# Reading the interface between a minibinder and FliS

The starting design is an 83-residue minibinder that lays its third and fourth helices against helices of FliS, a bacterial flagellar secretion chaperone. All structures and outcomes here are computed, and none is confirmed by experiment.

Target: MKKNPFQKYKNTSVESASREKLLLMMYEGAIKYVKKALLAIENQNIAERGMNVGYAYDVIMELNNTLNHEVGGEVAKNLEQLYLFMTTELIKANINADKEKLQSVLKILETLYDGWVQAIEKLKKEATAS

Starting design: DDDDDDDEEEEEFRRIFDELDARAAKGEVGEEEFLRKVRELEEFIDEMDDEELEELADLLAEAKSPRLRRAIFRLIFDKVAAR

Modelled complex:
């Protein structure tokens, strides 16, 4: 059985829907900015690349700041490492206009986003089933 | 080949960075001192080539202070944007 790393965050099932919505919007924003940075590389637009990398960096750092290590334990530590890895790759990609690094960050963000969507849907099903 | 000069400069940067990082992470650095120390680091960063900037990005991932990570990220961002 594969354990969903976001399960620990579901323990607060009375959390407002706005908190879950904000989390997903942050991911969607980071994904959008990375995609725009990729397009900027293809268009050889250094200013647009830098601007969108910076926006993605800021969103990911805010995701990192919202981690609750007291509640999340190992999951929070693992997410922190992924967030710090992604911000490192964003910096390096901007230095060298490295499309492959941006594509790697995009894949990680999409994987985490899908994980959160599935976890939130599972919590909603469990809440209504009882 | 500039190995001796690079070693001394890298060691000085790292010493300043590590001390600031540790103190800022403990909340032991006020805003004025923090900005002064960041300006000291900026002087080194201004002279870095792309490879050195990539090494700095790796160092940021190990940093303990989110405050320092953001400040140094901004310096790198501004340097790349100015190109």
């Amino acid at each position: 059985m594969k354990k969903n790393p976001f399960q620990k965050y579901k323990n607060t099932s009375v959390e407002s829907a706005s908190r879950e919505k904000l989390l997903l919007m942050m991911y969607e924003g980071a994904i959008k900015y990375v995609k725009k940075a990729l397009l900027a590389i293809e268009n050889q637009n250094i200013a647009e690349r830098g601007m969108n990398v910076g926006y993605a960096y800021d969103v990911i750092m805010e995701l990192n700041n919202t981690l609750n290590h007291e509640v999340g334990g190992e999951v929070a530590k693992n997410l922190e490492q992924l967030y710090l890895f992604m911000t490192t790759e964003l910096i390096k990609a901007n230095i060298n206009a490295d499309k492959e690094k941006l594509q790697s960050v995009l894949k990680i963000l999409e994987t985490l986003y899908d994980g959160w969507v599935q976890a939130i849907e599972k919590l909603k099903k469990e809440a209504t089933a009882s | 080949d500039d190995d001796d000069d690079d070693d001394e400069e890298e060691e000085e940067f790292r010493r300043i960075f590590d001390e600031l990082d540790a103190r800022a992470a403990k909340g032991e650095v006020g805003e004025e001192e923090f900005l002064r120390k960041v300006r000291e680091l900026e002087e080194f960063i201004d002279e870095m080539d792309d490879e050195e900037l990539e090494e700095l990005a790796d160092l940021l991932a190990e940093a303990k202070s989110p405050r320092l990570r953001r400040a140094i990220f901004r310096l790198i961002f501004d340097k790349v944007a100015a190109r």

Binder residues Asp50, Leu53, Ile76 and Val80 surround target Ile95, while Ala57, Phe73 and Ile76 meet target Ile91. The binder's Glu54 hydrogen-bonds to target Asn96, and its Asp58 forms a salt bridge with target Lys92. Each variant is made from the best design so far, called the template, and all replacements are in the binder.

## The contact faces of helices 3 and 4

For D50N+F73H, the prediction is a neutral change. Asn50 stays on target Ile95 and adds a hydrogen bond to target Asn96, while the smaller His73 keeps target Tyr57 and Ile91 but loses Gly54. Gain and loss may cancel, and the template stays.

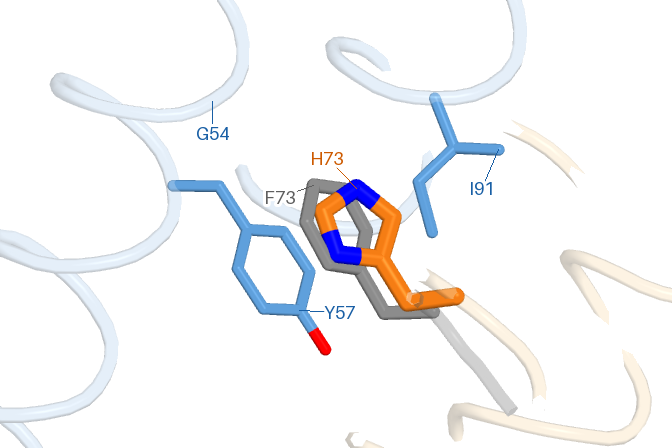
F73H beside target Gly54, Tyr57 and Ile91, with the old side chain gray, the new one orange and target residues blue. Here and below, any dashes link polar atoms that lie close in one sampled model; a bond that most other predictions lack is treated as absent in the text.

In the D58M+P66N variant, predicted recognition of FliS is far poorer. Methionine touches target Lys92 but cannot form the salt bridge, and binder Ala57 loses that lysine too. Asn66 gains a contact with target Met61. The missing charge pair is a plausible cause, though removing proline may also alter helix 4.

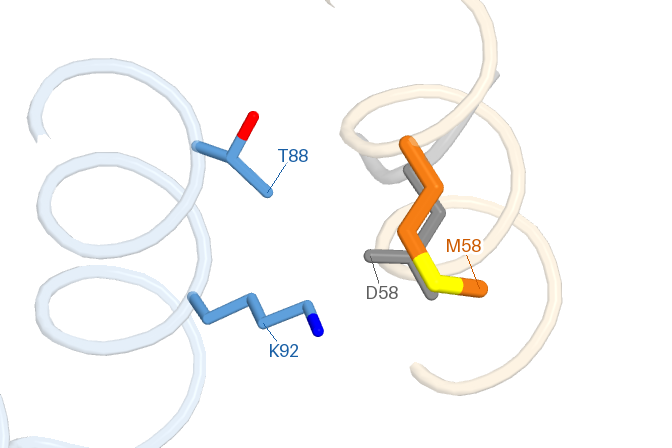
D58M beside target Thr88 and Lys92.

Compared with the template, R69Y+R70Q is predicted to bind far worse. Both original arginines graze target Tyr57, with Arg69 also near target Met61 and Leu84, and Arg70 near target Asn65. The variant cannot be placed reliably, and such light contacts do not explain the loss.

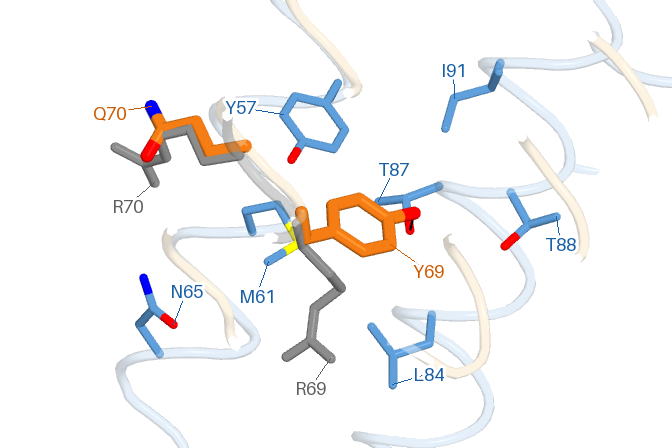
R69Y+R70Q near target Tyr57, Met61, Asn65 and Leu84.

The computed verdict on A61I+R69Y is a severely impaired binder. Ala61 only brushes target Leu84 and Thr88, and the variant has no dependable pose. Larger side chains may crowd this area. Suspicion falls on R69Y, common to two setbacks, but neither isolates it.

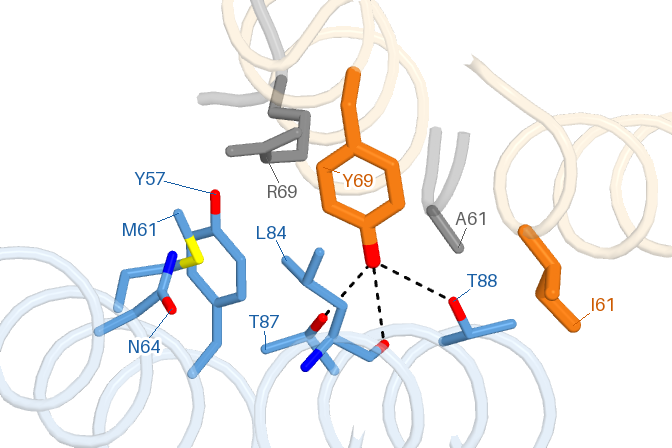
A61I+R69Y near target Tyr57, Met61, Leu84 and Thr88.

L53Y+R70M likely makes a far poorer binder than the template, by prediction. Its placement is uncertain, so the new contacts are unknown. Tyrosine may be too bulky for leucine's place on target Ile95, or the charge of binder Arg70 may matter.

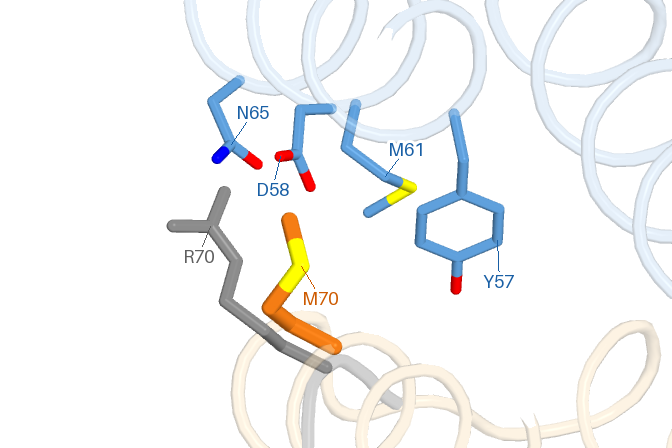
R70M near target Tyr57, Asp58, Met61 and Asn65.

## Around target Ile91, Lys92 and Ile95

For I45V+D50N, the prediction is an improvement. Binder position 45, in helix 2, makes no steady target contact with either side chain, and Asn50 rests on target Ile95 as aspartate does. The contacts offer no explanation, although shedding a charge beside a hydrophobic residue could help. Both replacements enter the template.

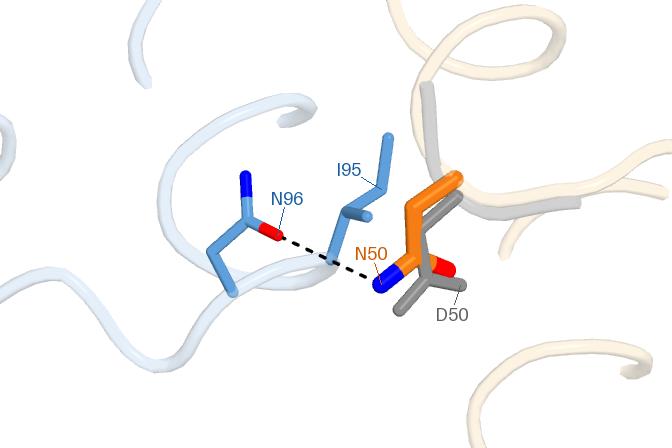
D50N beside target Ile95 and Asn96.

In the A57I+D58S variant, modelled recognition is far poorer. The template's Ala57 fits against target Ile91 and Lys92, and its Asp58 pairs with that lysine. No reliable pose emerges for the variant. Isoleucine may overfill the space, and serine cannot supply the charge.

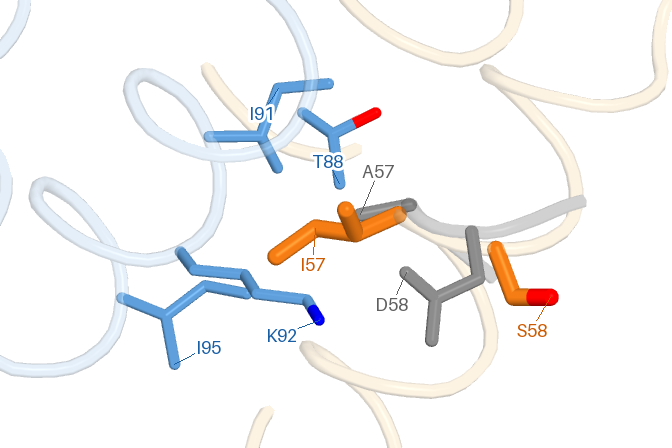
A57I+D58S laid onto the template's pose, near target Thr88, Ile91, Lys92 and Ile95.

Set against the template, A57V+A71I is expected to bind far worse. Val57 keeps alanine's partners and adds target Thr88, but binder Glu54 loses target Lys92 and binder Phe73 loses target Gly54. Position 71 has no steady contact before or after. The branched valine may wedge the helices apart, so an added contact need not mean a better fit.

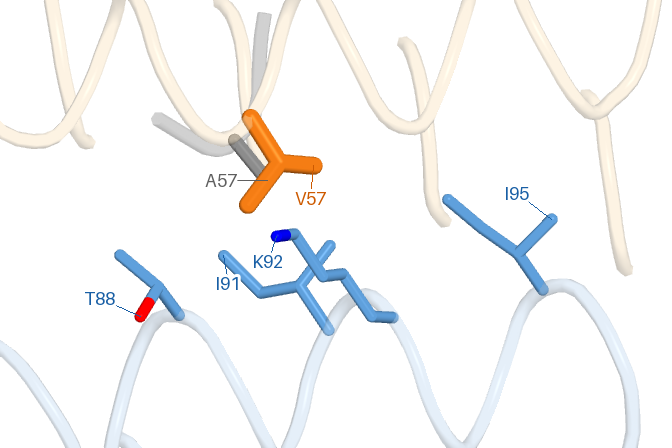
A57V beside target Thr88, Ile91, Lys92 and Ile95.

The modelled verdict on R69T+V80L is a badly impaired binder. In the template, Arg69 now lies on target Met61, and Val80 on target Asn94 and Ile95. The variant has no trustworthy placement. Threonine may be too short to reach, or leucine too long to fit.

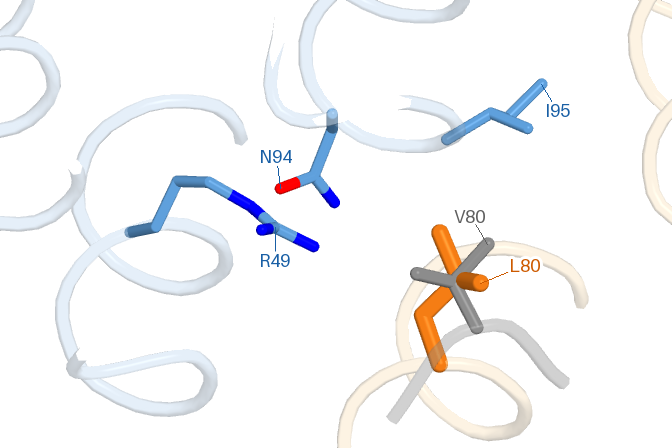
V80L near target Arg49, Asn94 and Ile95.

With N50Q+A57S, the binder is expected to be far poorer than the template. Gln50 keeps target Ile95 and adds a hydrogen bond to target Asn96. Ser57 keeps target Ile91, but both it and binder Glu54 stop packing against target Lys92. Even a small hydroxyl may be unwelcome here, though glutamine could share the blame.

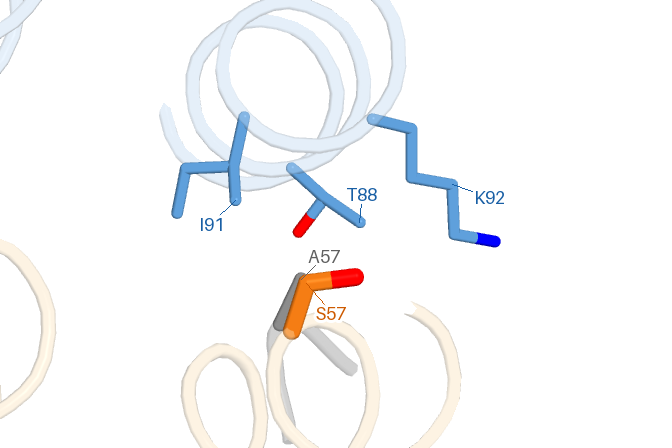
A57S beside target Thr88, Ile91 and Lys92.

## Helix 4 along target Gly50 to Tyr57

For E42R+F77R, the computed result is an improvement. Position 42 has no steady target contact either way, and Arg77 takes over phenylalanine's place on target Gly50. Binder Arg69 gains a backbone hydrogen bond with target Tyr57, and binder Phe73 gains target Val53. The flexible arginine may let helix 4 settle better, but the two replacements cannot be separated. Both join the template.

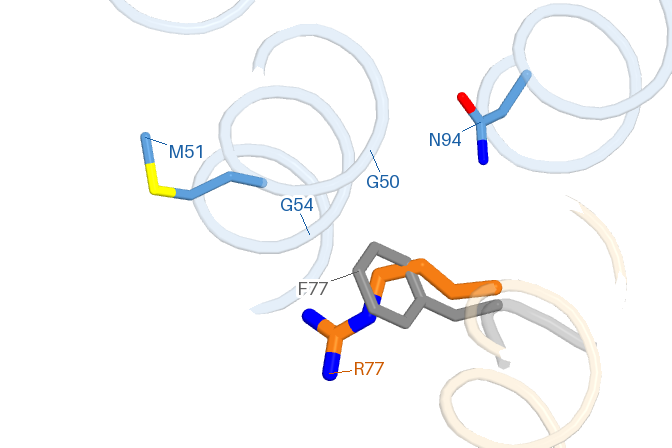
F77R near target Gly50, Met51, Gly54 and Asn94.

In the F73Y+R77K variant, predicted recognition is about the same. Tyr73 hydrogen-bonds to target Asn94 and the backbone of target Gly50, keeping phenylalanine's other contacts but losing target Tyr57. Lys77, like arginine, touches target Gly50. The new bonds may only repay the cost of taking a hydroxyl out of water. The template is unchanged.

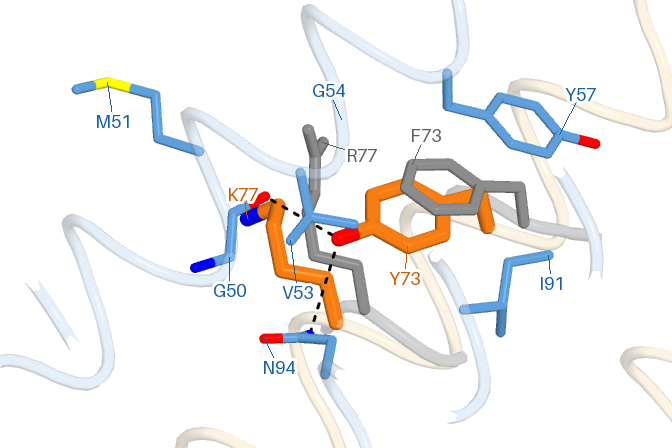
F73Y+R77K near target Gly50, Val53, Gly54, Tyr57, Ile91 and Asn94.

## Where both helices meet target Ile91

Relative to the template, L53F+A57K is predicted to bind far worse. Leu53 on target Ile95 and Ala57 on target Ile91 and Lys92 give way to larger residues, and the pose becomes uncertain. Crowding is plausible, as is repulsion between the new lysine and target Lys92.

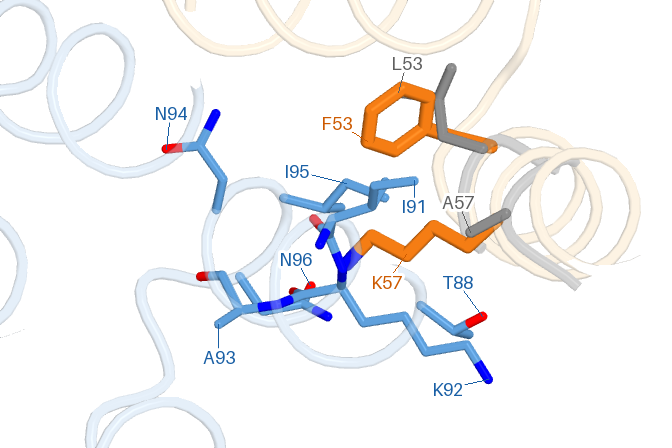
L53F+A57K laid onto the template's pose, near target Ile91, Lys92 and Ile95.

The computed verdict on L60Q+F73I is a greatly impaired binder. Ile73 holds target Tyr57 and Ile91 but loses Val53 and Gly54, while binder Arg69 loses its hold on target Tyr57 and Met61. Gln60 skims target Ile91, as leucine does, and also Thr88. A flat ring may suit position 73 better, or polar glutamine may disturb the binder's own packing.

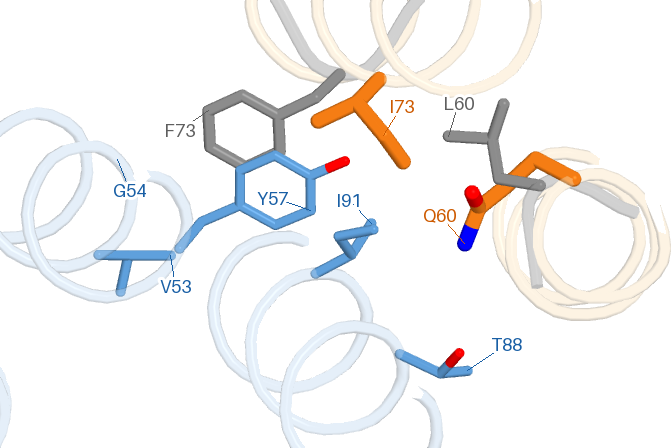
L60Q+F73I near target Val53, Gly54, Tyr57, Thr88 and Ile91.

R69A+F73H is expected to give a better binder than the template. Ala69 gives up the hydrogen bond and the contact with target Met61, merely grazing target Tyr57. His73 keeps target Val53, Tyr57 and Ile91, while target Gly54 passes to binder Arg77. Binder Arg70 now reaches target Asp58, a favorable pairing of charges. Since F73H earlier belongs to a neutral pair, trimming Arg69 may be what helps, but the template differs too. Both replacements are kept.

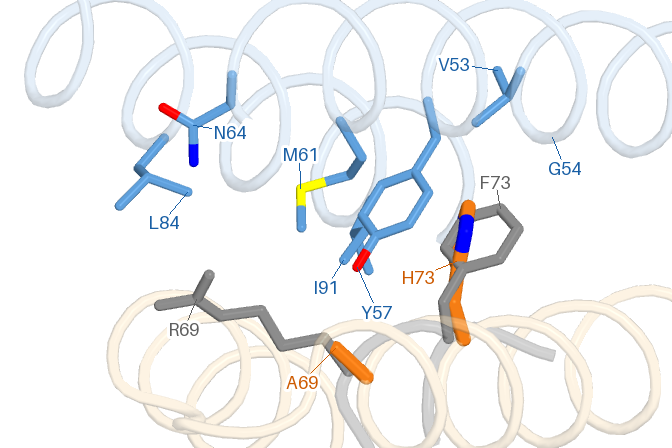
R69A+F73H near target Val53, Gly54, Tyr57, Met61 and Ile91.

For N50V+A57V, the prediction is a large setback. Val50 stays on target Ile95 and Val57 again adds target Thr88, but binder Arg77 loses target Gly54 and binder Val80 loses target Asn94. This echoes the earlier A57V variant and suggests that bulk here displaces helix 4. Neither replacement is kept.

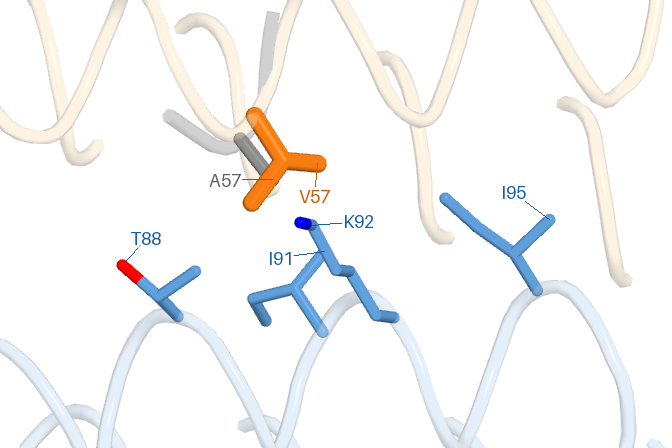
A57V among target Thr88, Ile91, Lys92 and Ile95.

## The whole interface

The best design carries E42R+I45V+D50N+R69A+F73H+F77R. Its interface is confidently modelled, and it is predicted to bind far better than the starting design.

Final design: DDDDDDDEEEEEFRRIFDELDARAAKGEVGEEEFLRKVRELREFVDEMDNEELEELADLLAEAKSPRLARAIHRLIRDKVAAR

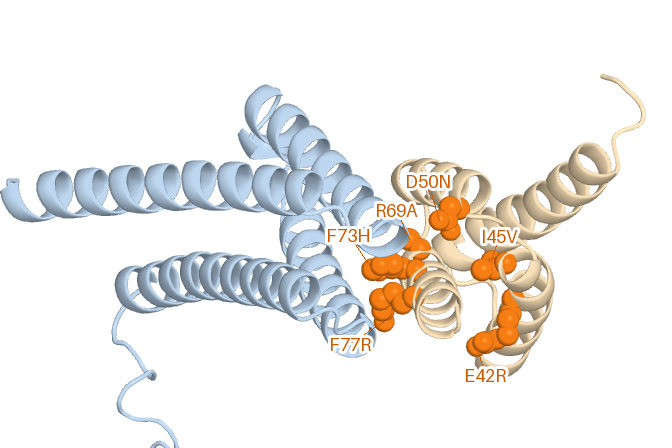
The final complex, with the target pale blue, the binder pale orange and side chains that differ from the start as orange spheres.

The predictions favor a close hydrophobic fit over target Ile91 and Ile95, supplied by binder Leu53, Ala57, Ile76 and Val80, with neutral Asn50 alongside. At binder position 73 they favor a ring, whether histidine, phenylalanine or tyrosine. A long, flexible arginine or lysine suits position 77, and position 69 can be as small as alanine.

Polar partners frame this core: binder Glu54 hydrogen-bonds to target Asn96, and salt bridges join binder Asp58 to target Lys92 and binder Arg70 to target Asp58.

The clearest thing to avoid is anything larger than alanine at binder position 57. Variants that enlarge positions 53 or 80, put tyrosine at 69, or remove the charge at 58 or 70 also fare far worse in the predictions. Because every replacement comes with a partner, these preferences remain inferences.